The starting design is a 69-residue minibinder whose first and third helices lie against strands and loops of its target, a DUF2199 domain-containing protein from Thermomonosporaceae.

Starting binder: MKVNIKGVVSFQGALNAVEMLVSDPSLSPEEVRSQVREMLEYIAKHRSDPPKMAAIVLKYLDSTLEERN

Target: MSPKCEQCDGPLVPVQAGMPIDDTPYRRHERREIYYTGGCMGGPAPWWCWSCERFADPEPRPSPSMTVEGYQLSLLNDMRGVSPSLPELPAPYTDPPEALVEEAVEWRSPDMLKIKDMAVILGEPVSGGPSRHRFALPLWPDFWLEHESMDTEVGDYVVGKRFVRRSGEPMRSVDDMRPWSVLRLEAEAFFGWEPTRLPNAYYHVVPFEIGGRPMEAYFVHDLLMQVSERSESQGPSRNGPGL

Computed backbone of the complex, before any changes:
Amino acid sequence: MSPKCEQCDGPLVPVQAGMPIDDTPYRRHERREIYYTGGCMGGPAPWWCWSCERFADPEPRPSPSMTVEGYQLSLLNDMRGVSPSLPELPAPYTDPPEALVEEAVEWRSPDMLKIKDMAVILGEPVSGGPSRHRFALPLWPDFWLEHESMDTEVGDYVVGKRFVRRSGEPMRSVDDMRPWSVLRLEAEAFFGWEPTRLPNAYYHVVPFEIGGRPMEAYFVHDLLMQVSERSESQGPSRNGPGL
Amino acid sequence: MKVNIKGVVSFQGALNAVEMLVSDPSLSPEEVRSQVREMLEYIAKHRSDPPKMAAIVLKYLDSTLEERN
């Protein structure tokens, strides 16, 4: 049963994302049976009205509440998804309780996320400068999770997210290239890497060397997630979409 | 990398498109602004949101261009 558009009372069609197996989603889109977005991103709502040419969510669900622990697991799962192999996870998240896993996968971020939405979960932020909001995460005590906002009269909307150093020392040797301990900019300074053209990208994969061995480093939200030996098929640095 | 503005319908998608357009050395700032406005016109036709999304995305564009120039 498809719901009805609130503006015109016409039928709504489902929004479909994902890489197609064949041309069936394109044909259904052309026949106006679905709205196919293609690729990894859905739309701002699960329904589409072809008559009004607008997305619709006639029965929106509120985001469920979440604990700091649940958010941290959700964040870890998102971060490790950019790697072809599973990264080492920090304790205690190597074997999380099933209830915490369910909490982490049920949370849905608003499309236009506000700083106050993060503050409900993570507590009041500390200022990192104009439009910079720093949240403490117990899992990464040496870092802040810093959100950049565009400030408006109706709220401060998130436009970027990254880890920044809170305590501890930046890199002093190659041995410091361990998961969850180094920021991209610290590694750039230590190794003399050229700055990326996409500094706000969600992730960066950077080739480098340890003792002549070809390696690559995975940074997500600017935090080192993984170091692995590079296969010969790897090209130059790779980046992903933002937030 | 070329940005496909016809597929951009989310707030985060619009911000990503701005970042990619600003980072393209073959595009002048005027060409970037033109493509962002075209993207926002497409978004406005396909969303029921108030126009504040467009204002925020344009403010982000201005800030990002200023940082690169």

Binder Phe11, Lys52 and Met53 gather around target Met112, while binder Leu15, Ile56 and Tyr60 cover a strand surface that includes target Met150, Tyr157 and Val159. All structures and outcomes here are computed, so gains and losses reflect predictions rather than measurements.

## Variant 1

Binder Gln12 rests on target Leu243, binder Met20 grazes target Leu198, and binder Tyr60 covers target Met150 and Val159 while hydrogen-bonding to Asn200. What happens with p.Gln12Glu, p.Met20Glu and p.Tyr60Phe?

The result is a large predicted loss, with no reliable placement of the binder. Two new acids near leucines may be costly, as may the missing hydroxyl. The starting design remains the current lead.

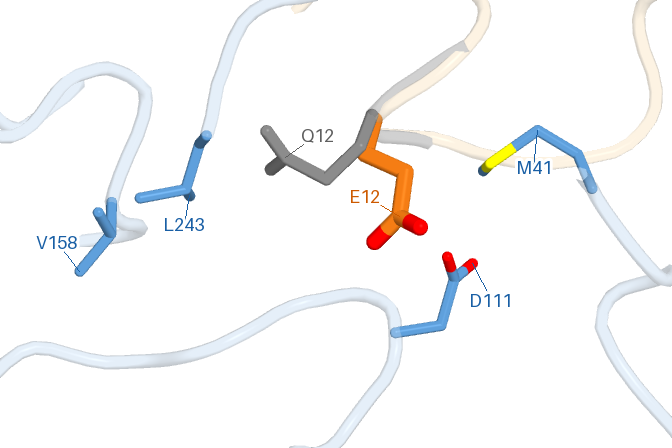
The p.Gln12Glu replacement is overlaid on the earlier pose, old side chain gray and new orange, with target Met41, Asp111, Val158 and Leu243 in blue. Here and below, any dashes link polar atoms that lie close in one sampled model; a bond that most other predictions lack is treated as absent in the text.

## Variant 2

In the second helix, binder His46 leans on target Trp48. How does p.His46Asp fare?

It is predicted to weaken binding and is dropped. Binder Asp46 finds no steady partner, and the pose shifts, trading contacts elsewhere. A small carboxylate probably suits the tryptophan ring less well than histidine does.

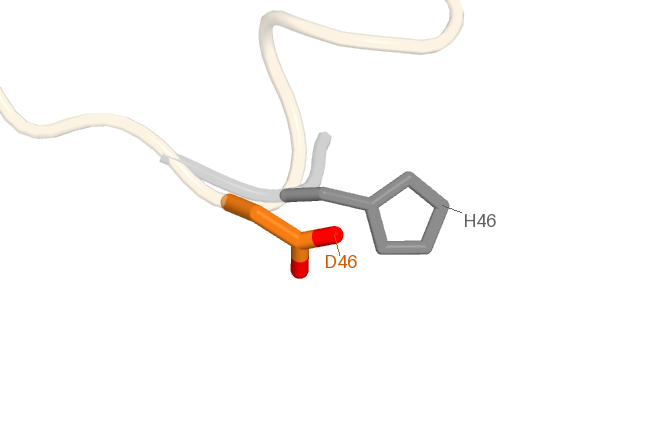
The p.His46Asp replacement is shown in the new pose, with no target residue near enough to draw.

## Variant 3

Binder Phe11 touches target Asp111 and Met112, and binder Leu15 meets target Val159. Binder loop residues Arg47 and Asp49 respectively pair with target Asp111 and brush target Met112. What follows from p.Phe11Val, p.Leu15Phe, p.Arg47Ala and p.Asp49Pro?

Together they are predicted to be very harmful, and the lead stands. No dependable pose emerges. Crowding, a lost salt bridge or a stiffened loop could each contribute.

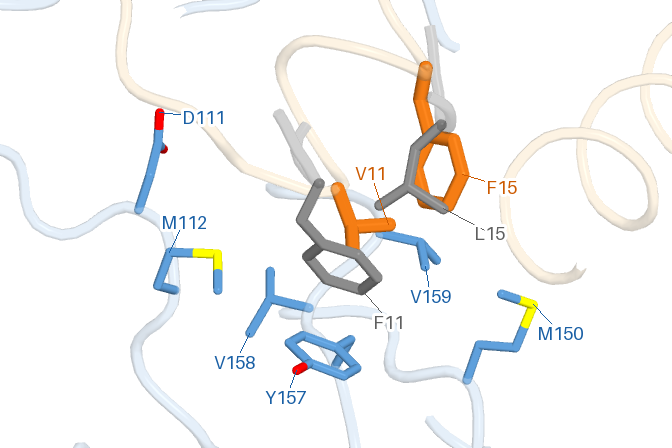
Replacements p.Phe11Val and p.Leu15Phe appear with target residues including Asp111, Met112 and Val159.

## Variant 4

Binder Ala55, in the third helix, has no steady target contact. Does p.Ala55Val matter?

It brings a predicted gain and becomes the current lead. Binder Val55 reaches target Glu153 and Val154, and binder Lys59 now also touches target Thr152. The branched side chain likely fills space beside this target loop that alanine leaves empty.

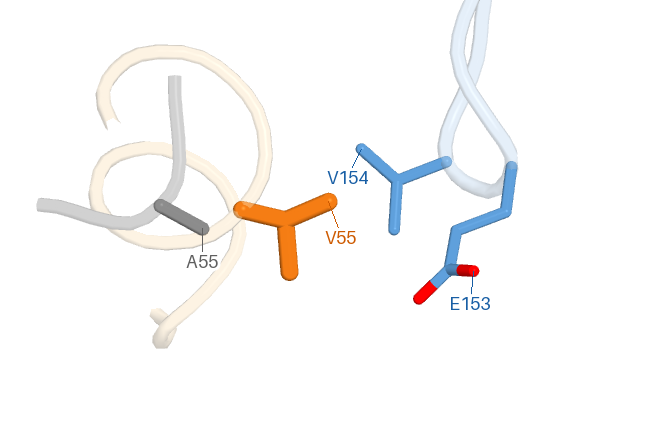
The p.Ala55Val replacement is drawn beside target Glu153 and Val154.

## Variant 5

Binder Phe11 lies against target Asp111 and Met112, binder Ser23 skims target Arg197 and Leu198, and binder Ile56 sits among target Met112, Thr152, Val154 and Tyr157. What do p.Phe11Val, p.Ser23Ala and p.Ile56Val do?

This variant is predicted to bind more tightly, and all three carry forward. Binder Val11 keeps the same partners, binder Ala23 settles on target Leu198, and binder Val56 retains target Met112 and Tyr157. Alanine may suit both its helix and the leucine, though no replacement can be credited alone.

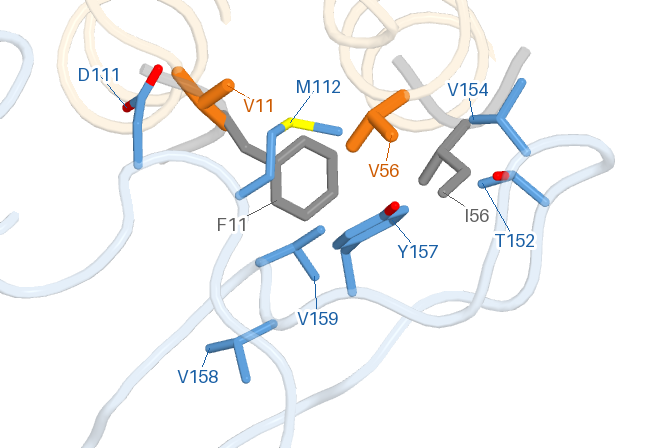
Replacements p.Ile56Val and p.Phe11Val appear with target residues including Asp111, Met112 and Tyr157.

## Variant 6

From the third helix, binder Met53 makes only glancing contact with target Asp111 and Met112. What is the effect of p.Met53His?

It is predicted to impair binding severely and is discarded. The binder has no trustworthy pose. Such light contacts do not explain this; flexible, nonpolar methionine may support the binder's own packing.

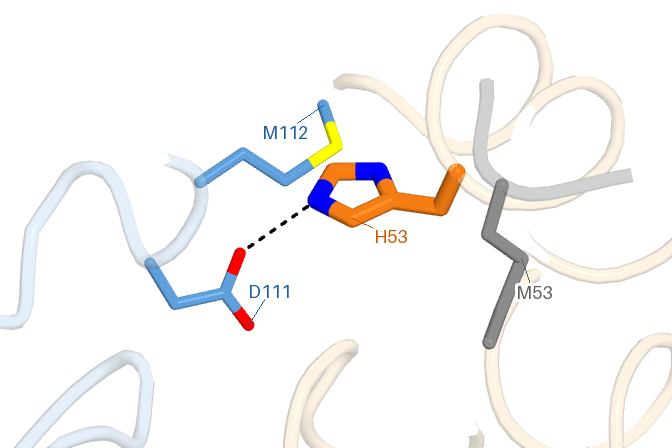
The p.Met53His replacement is shown near target Asp111 and Met112.

## Variant 7

Binder Arg47 forms a salt bridge with target Asp111, rests on target Phe55 and hydrogen-bonds through its backbone to target Arg54. How does p.Arg47Tyr compare?

A large loss is predicted, leaving the lead unchanged. With no convincing pose, the cause is uncertain, but this loop arrangement may need the charge pair or lack room for a ring.

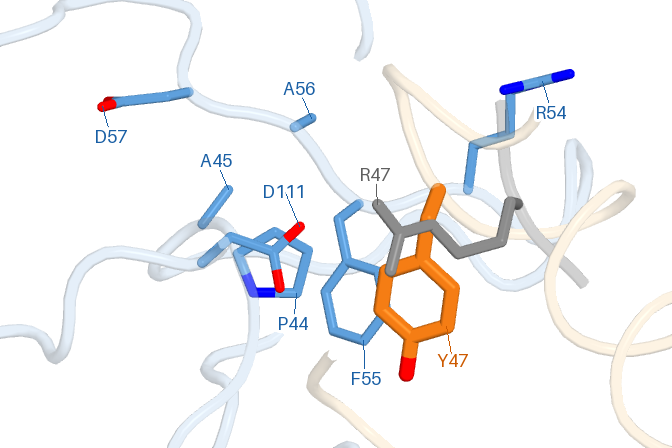
The p.Arg47Tyr replacement appears among target residues including Arg54, Phe55 and Asp111.

## Variant 8

Binder Asn16 touches target Leu243, binder Glu19 hydrogen-bonds to target Asn200, and binder Ser48 hydrogen-bonds to target Gln7 and Phe55. Where do p.Asn16Asp, p.Glu19His and p.Ser48Gln take the design?

It is predicted to bind much more weakly, so none is kept. In a shifted pose, binder Asp16 meets target Tyr202 and Pro241, binder His19 touches target Asn200 without a hydrogen bond, and binder Gln48 lies against target Asp57. The lost hydrogen bonds plausibly contribute.

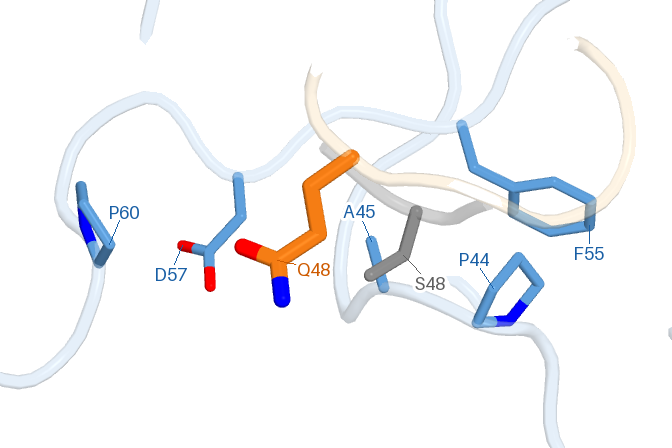
The p.Ser48Gln replacement is shown in the new pose with target residues including Phe55 and Asp57.

## Variant 9

Binder Glu19 bonds to target Asn200, binder Met20 lies on target Leu243, and binder Arg47 engages target Arg54, Phe55 and Asp111. What comes of p.Glu19Trp, p.Met20Val and p.Arg47Leu?

The combination is predicted to weaken binding greatly and is set aside. No pose is well defined, perhaps because hydrophobic side chains replace two polar anchors at once.

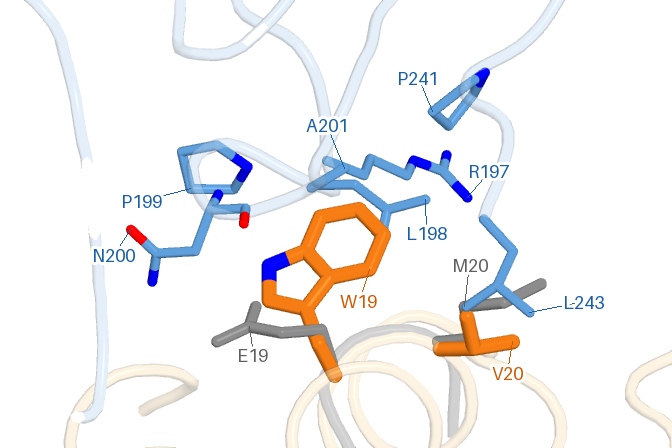
Replacements p.Glu19Trp and p.Met20Val are overlaid on the earlier pose near target Leu198, Asn200 and Leu243.

## Variant 10

Binder Met1 has no steady partner, binder Val11 touches target Asp111 and Met112, binder Arg47 holds target Arg54, Phe55 and Asp111, and binder Ser63 grazes target Met150. What about p.Met1Ser, p.Val11Phe, p.Arg47Ile and p.Ser63Arg?

The set is predicted to improve binding and becomes the current lead. Binder Arg63 forms a salt bridge with target Glu148 and lies along target Met150. Binder Phe11 rests on target Met112, binder Ile47 only brushes target Asp111, and binder Ser1 stays free.

The pose shifts, and binder Ser48 trades hydrogen bonding with target Phe55 for target Asp111. The new polar contacts may offset the lost arginine, although individual contributions are unresolved.

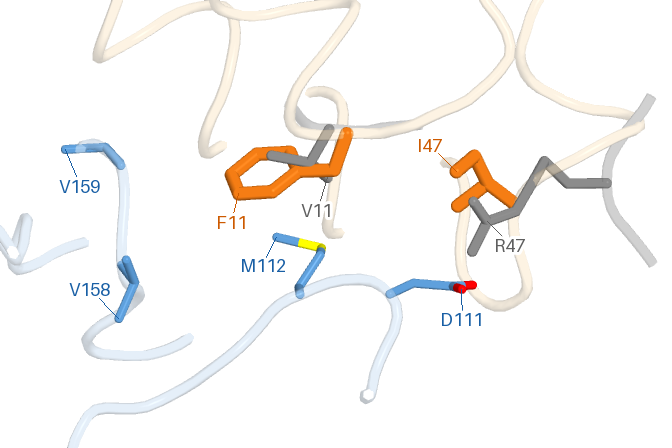
Replacements p.Arg47Ile and p.Val11Phe appear in the new pose with target Asp111, Met112, Val158 and Val159.

## Variant 11

Binder Lys52 runs from the third helix past target Met112 and Val154, pairing with target Asp57 and hydrogen-bonding to target Tyr157. What does p.Lys52Phe bring?

It brings a large predicted loss and is not retained. Binder Phe52 touches only target Val154, and binder Ser48 loses its bonds to target Asp111. A ring apparently cannot stand in for lysine's charged tip.

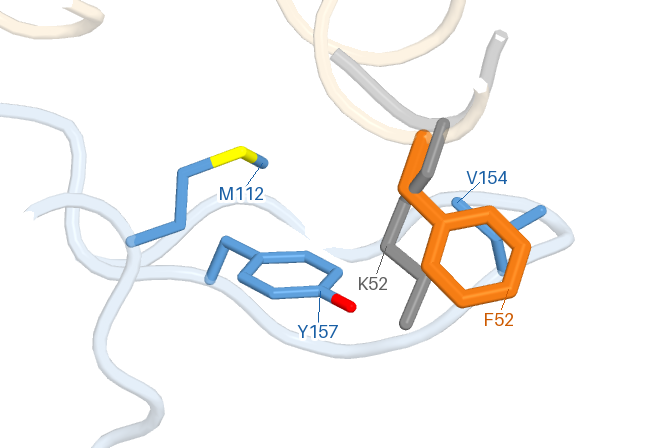
The p.Lys52Phe replacement is drawn in the new pose with target Met112, Val154 and Tyr157.

## Variant 12

Binder Phe11, in the first helix, rests on target Met112. How does the interface respond to p.Phe11Lys?

Binding is predicted to be much weaker, and the lead holds. Binder Lys11 keeps that contact and hydrogen-bonds to target Asp111 and Val158, but the pose shifts and binder Ser48 loses its bonds to target Asp111. The added bonds may not repay partly burying a charge and disturbing neighbors.

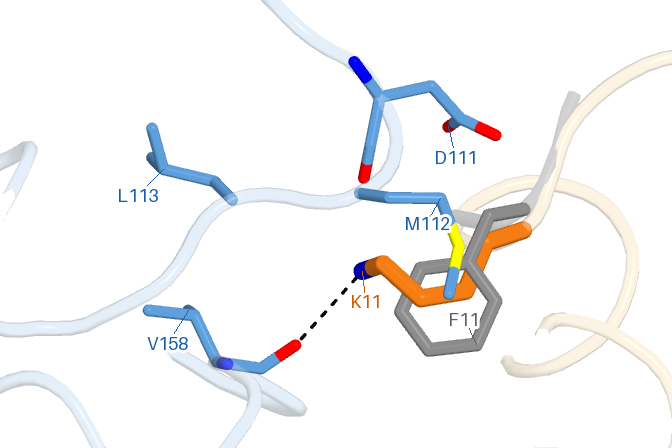
The p.Phe11Lys replacement appears in the new pose beside target Asp111, Met112, Leu113 and Val158.

## Variant 13

Binder Phe11 meets target Met112, binder Ala23 meets target Leu198, and binder Tyr60 covers target Met150 and Val159. What results from p.Phe11Glu, p.Ala23Ser and p.Tyr60Phe?

They are predicted to impair binding sharply, and none carries forward. The binder cannot be placed reliably. An acid near target Asp111 is one suspect, but the other replacements may share responsibility.

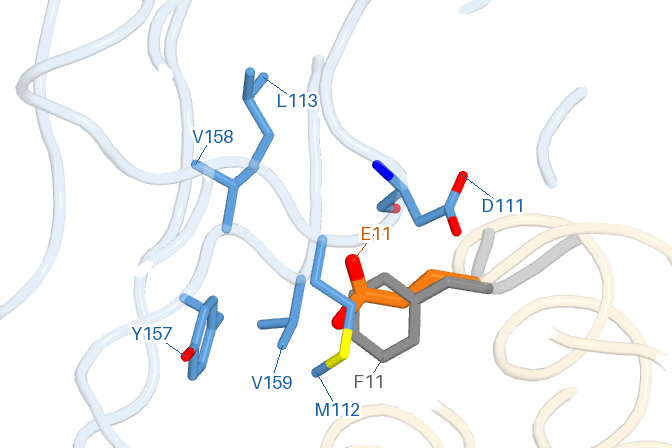
The p.Phe11Glu replacement is overlaid on the earlier pose near target Asp111, Met112 and Val158.

## Variant 14

Binder Asp49 sits in a loop near the like-charged target Asp57. What happens on reversing its charge with p.Asp49Arg?

The reversal is predicted to be harmful, so aspartate stays. Binder Arg49 forms salt bridges with target Asp57 and Asp111, yet the pose shifts and binder Ser48 loses its bonds to target Asp111. That rearrangement seemingly outweighs the contacts gained.

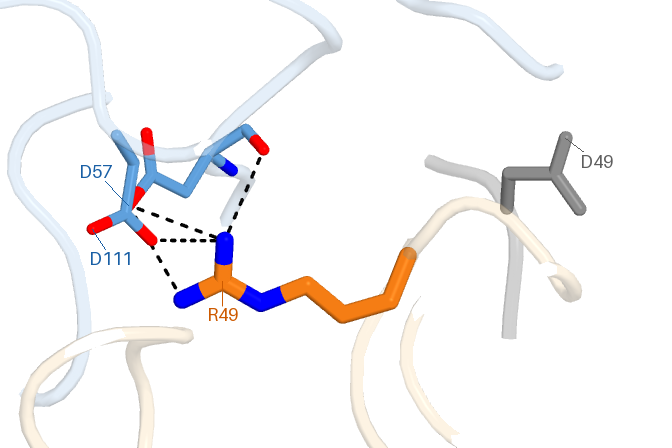
The p.Asp49Arg replacement is shown in the new pose with target Asp57 and Asp111.

## Variant 15

Binder Lys52 contacts target Asp57, Met112, Val154 and Tyr157. How does an aliphatic replacement, p.Lys52Leu, perform?

It gives a large predicted loss and is dropped. The pose moves, binder Leu52 keeps only target Val154, and binder Ser48 again loses its bonds to target Asp111. As with phenylalanine, lysine's reach and charge are probably missed.

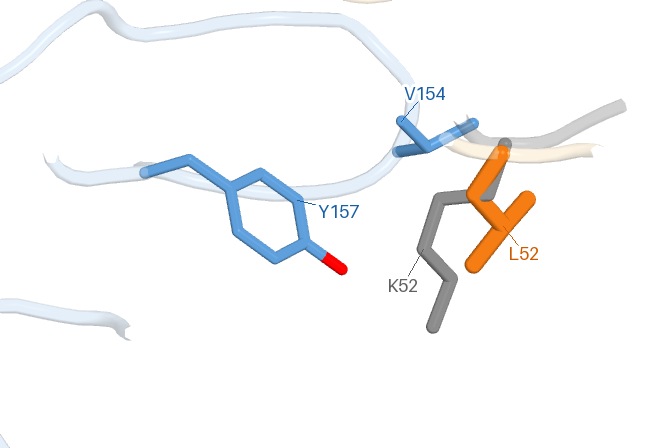
The p.Lys52Leu replacement appears in the new pose beside target Val154 and Tyr157.

## What the predictions favor

Variant 10 is the overall best, predicted to bind far more tightly than the start. It carries p.Met1Ser, p.Ser23Ala, p.Arg47Ile, p.Ala55Val, p.Ile56Val and p.Ser63Arg.

Its sequence: SKVNIKGVVSFQGALNAVEMLVADPSLSPEEVRSQVREMLEYIAKHISDPPKMAVVVLKYLDRTLEERN

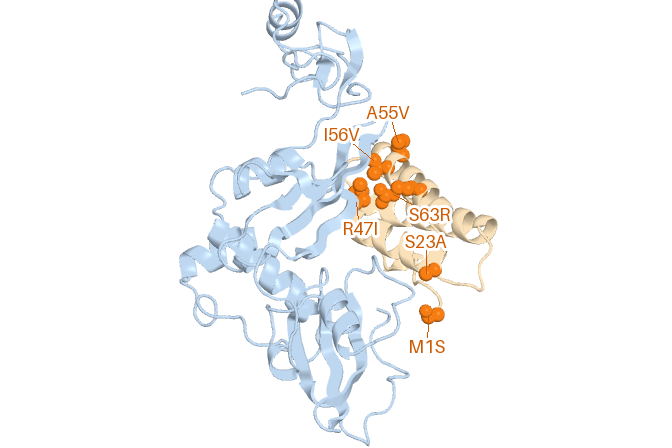
The final complex shows the target in pale blue and the binder in pale orange, with side chains that differ from the start as orange spheres.

The predictions favor a largely nonpolar center: binder Phe11, Met53 and Val56 around target Met112, and binder Leu15 and Tyr60 over target Val159. Valine also appears workable at binder position 11. Small nonpolar side chains extend this surface, with binder Val55 on target Val154 and binder Ala23 on target Leu198.

Around it they favor matched polar groups. The best supported is binder Lys52, reaching target Asp57 and Tyr157. Binder Ser48, Glu19 and Arg63 pair with target Asp111, Asn200 and Glu148 respectively, though none is tested alone.

They disfavor hydrophobic replacements for binder Lys52 and, at other binder positions, charge at 11, aspartate at 46, tyrosine at 47, arginine at 49 and histidine at 53. An extra hydrogen bond or salt bridge can accompany a predicted loss when the binder shifts and gives up contacts it already has.